The target was the Peptidase M15C domain-containing protein from Pseudomonadota.

Target sequence: MDRFPETRGPQWPRQAEVPAFFGTHCSVPLKRLELPFRMKIAWDLDKEITGFMIHEKAHDSAARVFGKVWKHYGRAGIQEIGVDLFGGCYSCRKMKGGTGWSMHSWAIAIDFDPARNQLKWGRQKARLAKPDAAKFWEFWEEEGWLSLGRARDYDWMHVQAARL

Starting minibinder sequence: MESDEEVKNSPVFKKLIKLAQEAFVKQQLGESPEELYEKIRKEVRKLSKEKKKAINDALDKLLDENSYRNPYQILDFIAEYLASQ

Here is the predicted structure of the unmutated complex.
Amino acid sequence: MDRFPETRGPQWPRQAEVPAFFGTHCSVPLKRLELPFRMKIAWDLDKEITGFMIHEKAHDSAARVFGKVWKHYGRAGIQEIGVDLFGGCYSCRKMKGGTGWSMHSWAIAIDFDPARNQLKWGRQKARLAKPDAAKFWEFWEEEGWLSLGRARDYDWMHVQAARL
Amino acid sequence: MESDEEVKNSPVFKKLIKLAQEAFVKQQLGESPEELYEKIRKEVRKLSKEKKKAINDALDKLLDENSYRNPYQILDFIAEYLASQ
């Protein structure tokens, strides 16, 4: 069965190859992604955004995914699974407990609904681990992005344009 | 000696968190957060060594307990600055 021969999405680098592909952490070219639906700041639900800064090389891929999410879920579906709650994209910081930089330091990672998908929560607790969010993750994975939750069963809020 | 709960409810702690949250949002939107970072630095410079340590300890606990409702950069910025004092 010729189902997904890695033909649809871009091939994102492994994390060790991110600097060669995306450039120097914390000093990357950014482009504003215009959202097809309003998102709220996850810690300030009275504040809405219509877009956010993302690495220019990841921009078109993410824009396509947000479009598919909007078309598939609609407003009620997006609110139900919580992917209208924005947790951040560009964040220049090192990973806790390690010597490497967070993938957010290249603006190639996006966090959704941190309150219901906290870092150490596995599939028994994380909201985005439930079956109604499966299509959300599939849309990202069709574009080659990694869901840390689906790959490692932690940090279910996080998606990135880099392979482990 | 203040408990972590008393520190987290203190006006200065809340002000620092709010400033950092606003700076993070500006960065997400392509706006400069630097004016807000400077306000954070000014507030920190007013604190006693004991208060700086209390705030830093409370921040470390938040980071260790994975209470990541706030953006990581915000907490790391405050914690890194406090550690340099």

All structures and outcomes described here were computed, and none has been confirmed by experiment.

Round 1 introduced Q27M/Q28N/Y72R/F77L, and predicted affinity increased. In binder helix 2, Met27 added contact with target Ser91, while the shorter Asn28 kept the hydrogen bonds to the target backbone at Met53, Cys89 and Tyr90 and now also nestled against Tyr90. In helix 5, Arg72 gave up the tyrosine's contact with target Arg93 to reach Met95 and the Lys96 backbone, and Leu77 met Arg93 instead. Broader coverage of this target loop may explain the gain, though no substitution can be credited alone. This variant became the parent sequence.

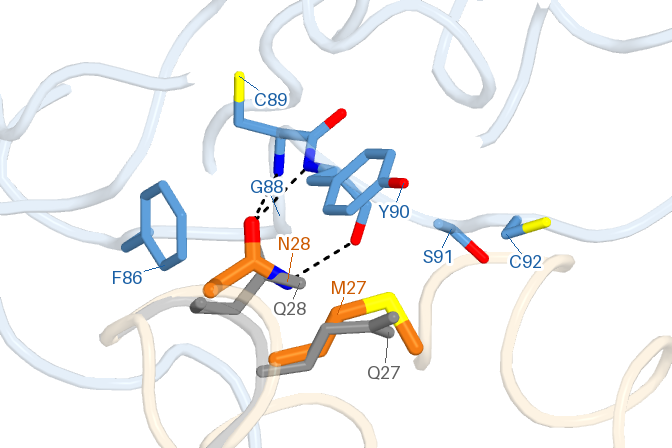
Q28N and Q27M beside target Phe86, Cys89, Tyr90 and Ser91, with old side chains gray, new ones orange and target residues blue. Only one of the repeated predictions is pictured each time, with dashes for its possible hydrogen bonds; the text counts only contacts that most of the models share.

In round 2, N28Q/Y37L/N70F/D76N ranked lower than the parent sequence. Gln28 kept the backbone bonds but no longer lay against target Tyr90. Leu37, in helix 3, lacked a hydroxyl to bond with target Arg93, loop residue Phe70 lost target Trp43, and Asn76 in helix 5 only grazed target Met95 and Lys96. Any of these losses could have contributed, and the set was discarded.

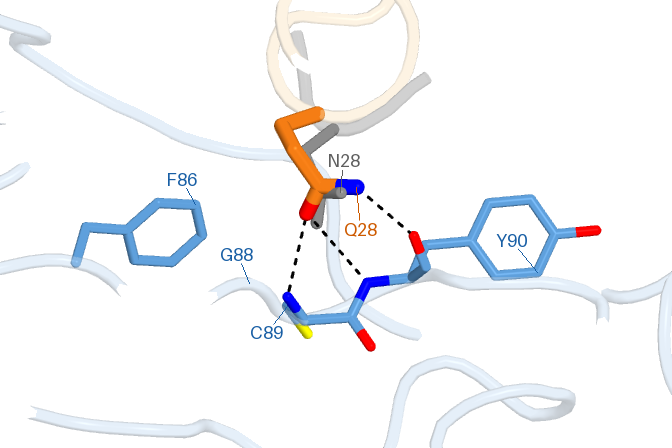
N28Q near target Phe86, Gly88, Cys89 and Tyr90.

Round 3 tested E80M alone, and predicted binding was reduced. Glu80 in binder helix 5 had formed a salt bridge with target Arg93, which the uncharged methionine scarcely reached. Binder Tyr37 also lost its hydrogen bond to that arginine. The result suggested that a negative charge was useful here, and Glu80 stayed.

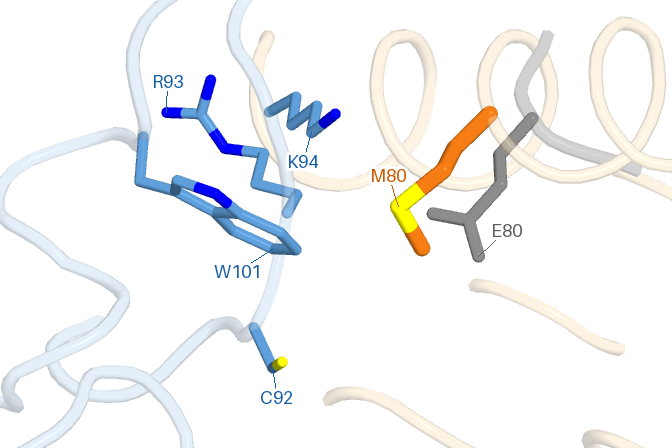
E80M with target Cys92, Arg93, Lys94 and Trp101.

With F24E in round 4, predicted binding was essentially unchanged. Phe24 in helix 2 had rested against target Trp43, Gly88 and Ser91; glutamate kept the Trp43 contact and hydrogen-bonded to Ser91. New hydrogen bonds appeared elsewhere, but the one between binder Tyr37 and target Arg93 disappeared. Gains and losses seemed to cancel, and the parent sequence was retained.

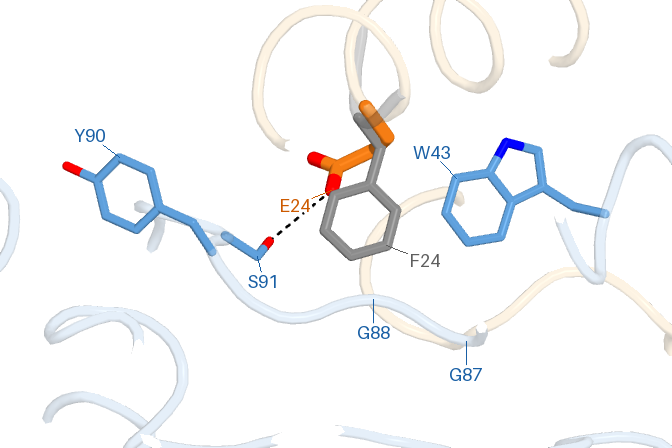
F24E among target Trp43, Gly88 and Ser91.

Round 5 combined R69E/N70F/L77F, and predicted affinity decreased. In the binder loop before helix 5, Arg69 had made a backbone hydrogen bond with target Ala115, and Asn70 had touched target Trp43. Neither replacement held a stable contact, and Phe77 lost the leucine's contact with target Arg93. The larger aromatic rings had not engaged the target, although their share of the decline was unresolved. None of the substitutions was kept.

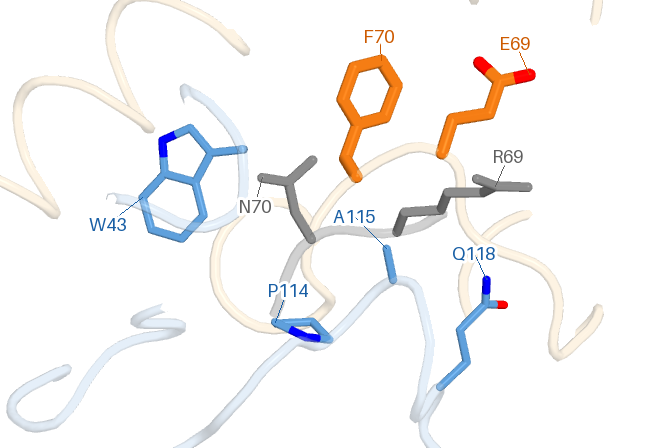
R69E and N70F near target Trp43, Pro114, Ala115 and Gln118.

The round 6 variant, L63I/E65K/R69A, ranked about level with the parent sequence. In helix 4, Ile63 lay against target Lys96 as leucine had, and position 65 made no lasting contact with either charge. Ala69 still touched target Ala115 despite losing the backbone hydrogen bond. The long arginine side chain therefore appeared dispensable, but the variant was not adopted.

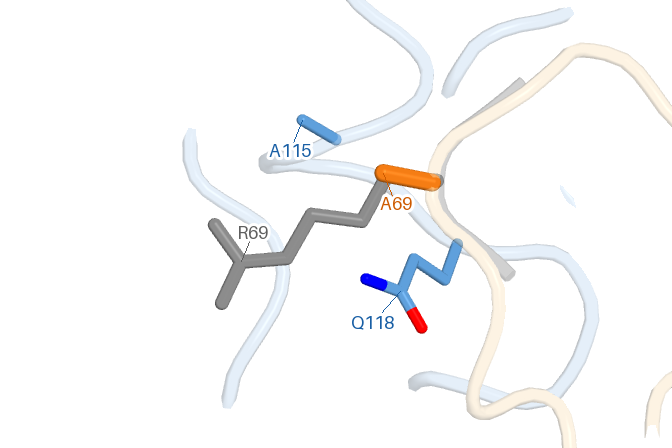
R69A beside target Ala115 and Gln118.

For M27S/N28V/P71N/Q73N in round 7, predicted affinity was much lower. The small Ser27 lost target Tyr90 and Ser91. Val28 touched target Phe52 and Phe86 and kept the main-chain bond to Met53, but had no amide to bond with Cys89 and Tyr90. Asn71 in the loop and Asn73 in helix 5 both bonded to the backbone of target Gly87, evidently without compensating. Removing the rigid proline may also have loosened the binder loop. The parent sequence stood.

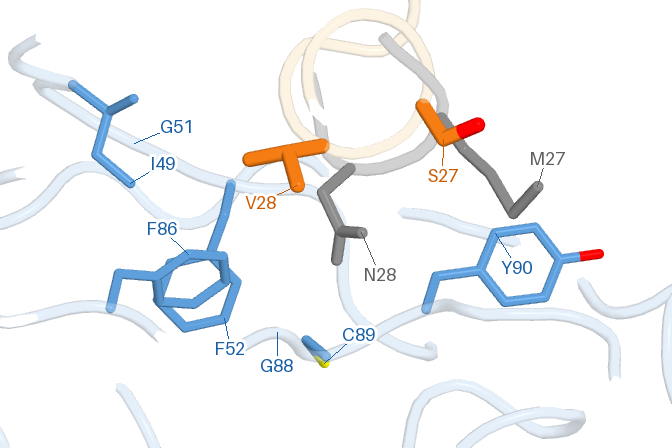
N28V and M27S with target Phe52, Phe86, Cys89 and Tyr90.

Round 8 made the single substitution N66G, and predicted binding was improved. Asn66, in the loop after helix 4, had contacted target Gln118 and Lys120. Glycine instead formed backbone-to-backbone hydrogen bonds with target Leu119 and Lys120. Having no side chain, glycine can approach closely and adopt angles that other residues disfavor, which probably let the main chains pair. N66G was carried forward.

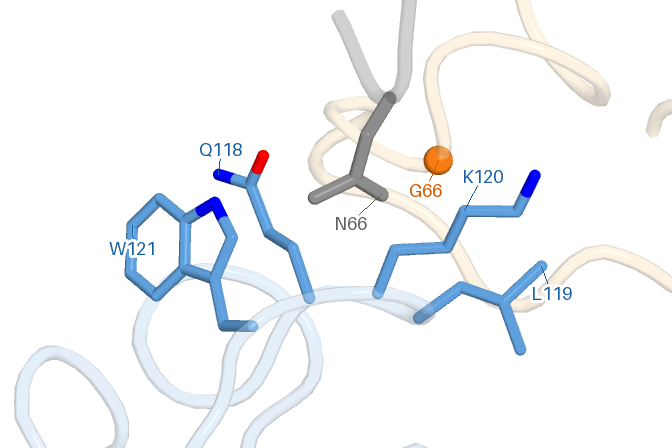
N66G along target Gln118, Leu119, Lys120 and Trp121.

In round 9, F24H/M27E/Y68F ranked higher than the parent sequence. His24 kept a ring against target Trp43 and Gly88 and added a hydrogen bond to the Gly87 backbone. Met27 had been only loosely engaged in the parent model, whereas Glu27 lay along target Tyr90 and Ser91, bonded to the Cys92 backbone and formed a salt bridge with Arg93. Loop residue Phe68 preserved a backbone bond to target Gln118 and added nonpolar contact with Leu119. Each was a plausible contributor, and all three entered the parent sequence.

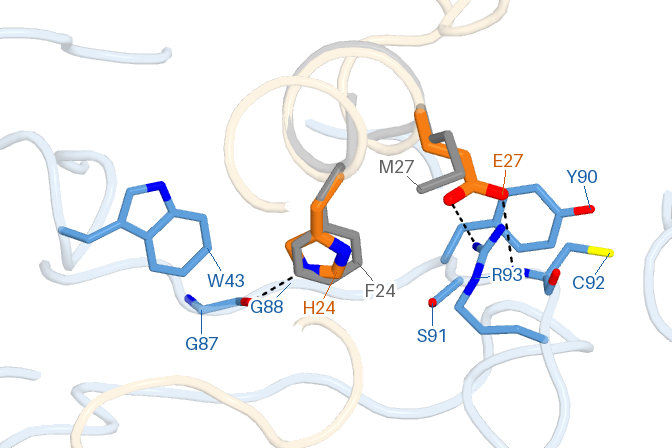
F24H and M27E near target Trp43, Gly87, Tyr90, Cys92 and Arg93.

Round 10 tested D60A, which left predicted affinity about the same. Asp60 in helix 4 had formed a salt bridge with target Lys96, and alanine made only glancing contact. An ion pair may barely repay the cost of shedding water, which could explain why this one mattered so little. The substitution was not kept.

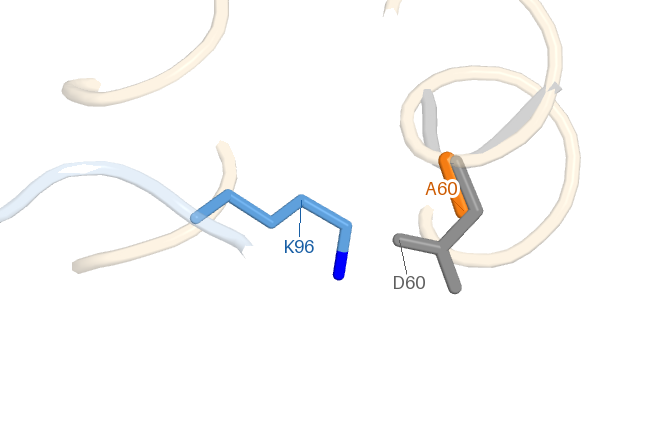
D60A beside target Lys96.

With E27K/L63V/Q73H/L77A in round 11, predicted affinity decreased sharply. Lys27 reversed the charge, losing the salt bridge to target Arg93 and the bond to Cys92. The smaller Val63 and Ala77 largely withdrew from target Lys96 and Arg93, respectively. His73 gained hydrogen bonds to target Gly87 and Asp111, but binder Arg72 now lay near the similarly charged Arg93. A poorer environment for that target arginine was a likely cause, and the set was dropped.

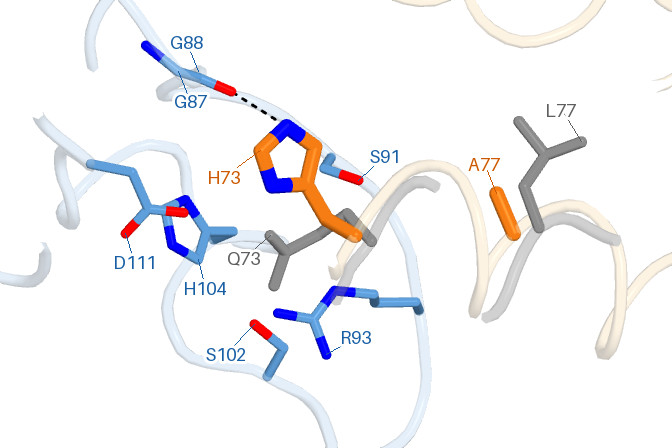
Q73H and L77A among target Gly87, Ser91, Arg93, His104 and Asp111.

Round 12 introduced N28F, and the ranking hardly moved. Phenylalanine gave up the hydrogen bonds to target Cys89 and Tyr90 but kept the main-chain bond to Met53 and spread across Trp43, Phe86, Gly87 and Gly88. Aromatic packing apparently made up for the lost polar contacts, so the amide was not the only workable choice. The parent sequence kept Asn28.

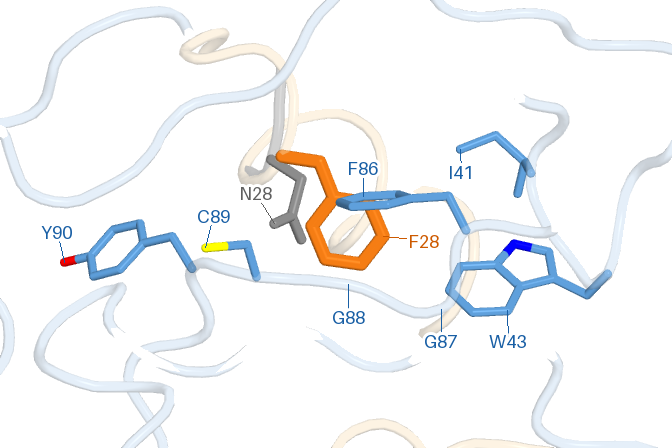
N28F with target Trp43, Phe86, Gly87, Gly88 and Tyr90.

The round 13 variant, N28S/L63F/F68I/E80T, ranked far worse. Ser28 lost the bonds to target Cys89 and Tyr90 without offering a ring in exchange. Phe63 moved from target Lys96 to Leu119, while Ile68 disengaged and binder Gly66 lost its backbone bond to Leu119. Thr80 could not maintain the salt bridge with target Arg93. Losses in several regions probably added up, and the variant was set aside.

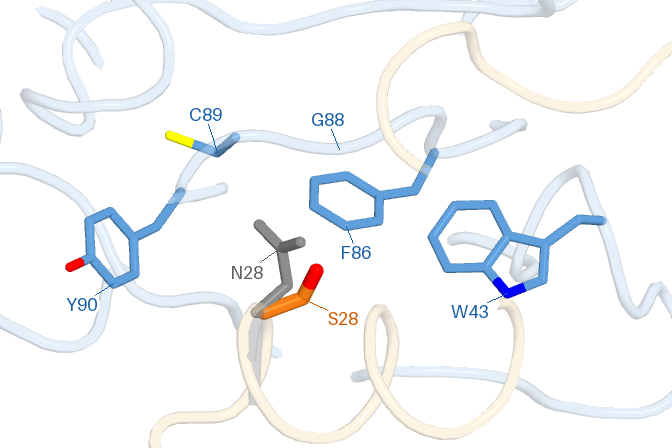
N28S near target Trp43, Phe86, Cys89 and Tyr90.

Round 14 combined H24Y/K42E/S67T/R69T, with predicted binding effectively unchanged. Tyr24 lacked the histidine's bond to target Gly87 but covered Trp43, Gly88 and Ser91. Position 42, in helix 3, stayed off the interface. In the binder loop, Thr67 lost a hydrogen bond to target Trp121, while Thr69 gained a backbone bond to Ala115. These exchanges appeared tolerable, though none was carried forward.

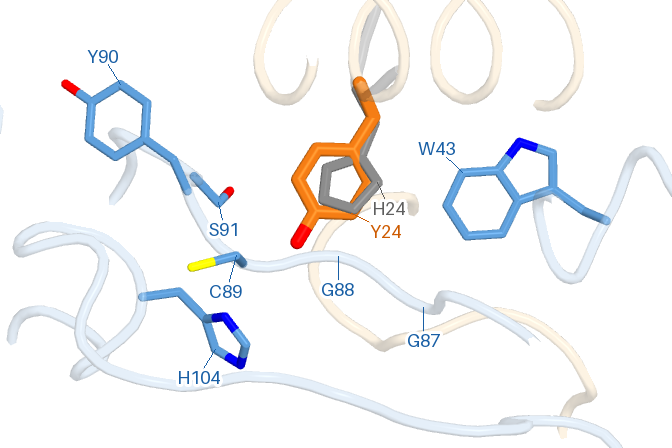
H24Y beside target Trp43, Gly87, Gly88 and Ser91.

In round 15, V25S/R72G/D76L/L77Y greatly reduced predicted binding. Val25 in helix 2 had fitted against target Ile41, Trp43 and Lys47, whereas serine offered only a hydrogen bond to Trp43. Gly72 and Leu76 both lost contact with target Met95 and their bonds to the Lys96 backbone, and Tyr77 merely brushed Arg93. Weakening a nonpolar patch and the grip of helix 5 together probably explained the drop. The parent sequence was retained.

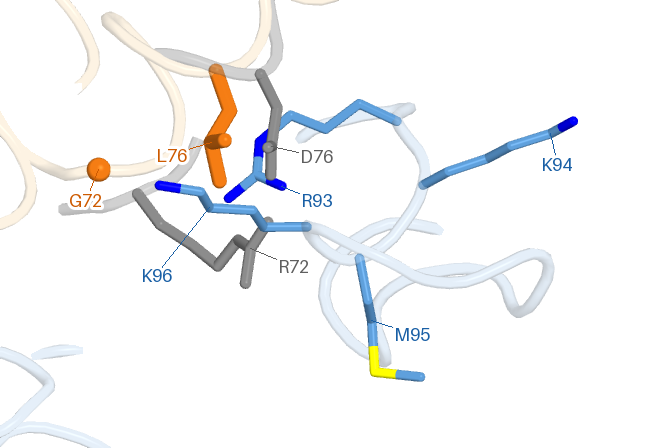
D76L and R72G along target Arg93, Lys94, Met95 and Lys96.

Round 16 tested E27Y/N28W/G66T, and predicted affinity was far lower. Tyr27 kept contact with target Tyr90 but lost the polar links to Cys92 and Arg93, and Thr66 lost the backbone pairing with target Leu119 and Lys120. Trp28 touched a broad target surface, including Ile41 and Trp43, but the binder shifted position. Its bulk may have contributed to that movement, although it was not tested alone. These substitutions were rejected.

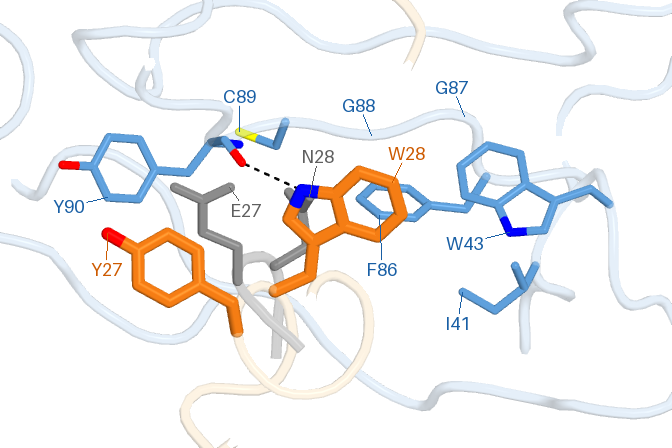
N28W and E27Y among target Ile41, Trp43, Phe86 and Tyr90.

With G30V/R69W/L77W/E80W in round 17, the design ranked much lower. Previously, loop residue Gly30 had skimmed target Met53, Arg69 had touched target Ala115, and Leu77 and Glu80 had engaged target Arg93. The variant could not be placed reliably on the target, so no new contacts could explain the result. Crowding by the tryptophans or strain from replacing glycine remained conjectures, and the parent sequence stood.

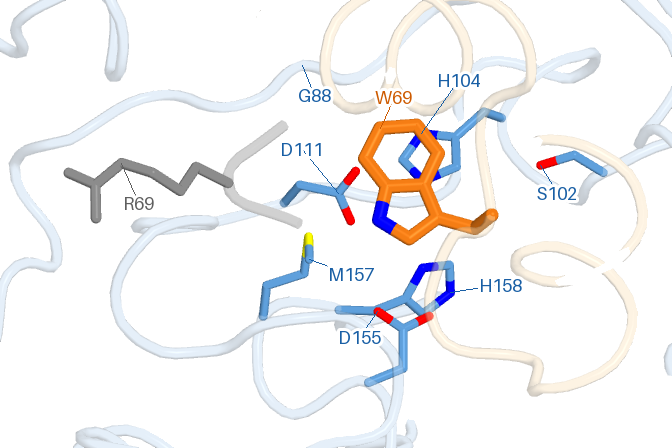
R69W, with the variant overlaid on the parent's pose, near target His104, Asp111, Asp155 and Met157.

The best design overall was the round 9 variant, carrying F24H/Q27E/Q28N/N66G/Y68F/Y72R/F77L relative to the start. It ranked far better than the starting design, and its interface was predicted with confidence.

Final sequence: MESDEEVKNSPVFKKLIKLAQEAHVKENLGESPEELYEKIRKEVRKLSKEKKKAINDALDKLLDEGSFRNPRQILDLIAEYLASQ

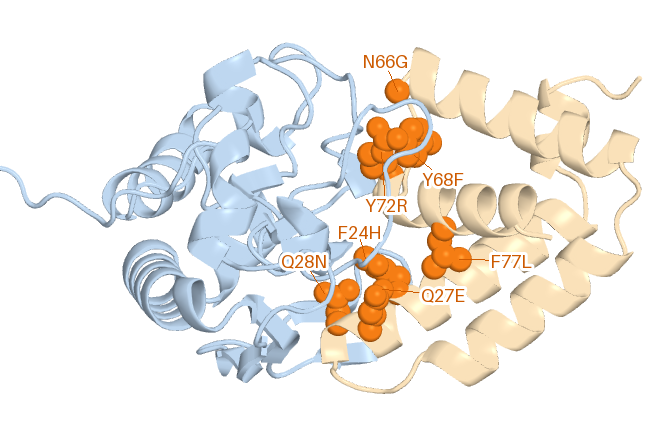
The final complex, with the target pale blue, the binder pale orange and side chains that differ from the start as orange spheres.

The predictions favored a binder that engaged three parts of this target. Around target Trp43 and the stretch from Phe86 to Tyr90, the best design used histidine at binder position 24, nonpolar valine at 25 and asparagine at 28, whose short amide suited the exposed target backbone. Position 24 tolerated other rings and glutamate, and position 28 tolerated phenylalanine. Along the target's basic loop from Arg93 to Lys96, the favored arrangement had acidic binder residues at 27, 76 and 80, with Arg72 and Leu77 in support; of these, only Glu80 was tested alone. At target Gln118 to Lys120, the predictions favored backbone pairing through binder Gly66, with Phe68 alongside.

The charges at binder positions 42, 60, 65 and 69 appeared to matter little. The clearest single substitution to avoid was replacing the acid at 80 with methionine. On the less direct evidence of combined substitutions, the predictions also disfavored lysine at 27, valine, serine or tryptophan at 28, threonine at 66, phenylalanine at 70 and large aromatic side chains at 77.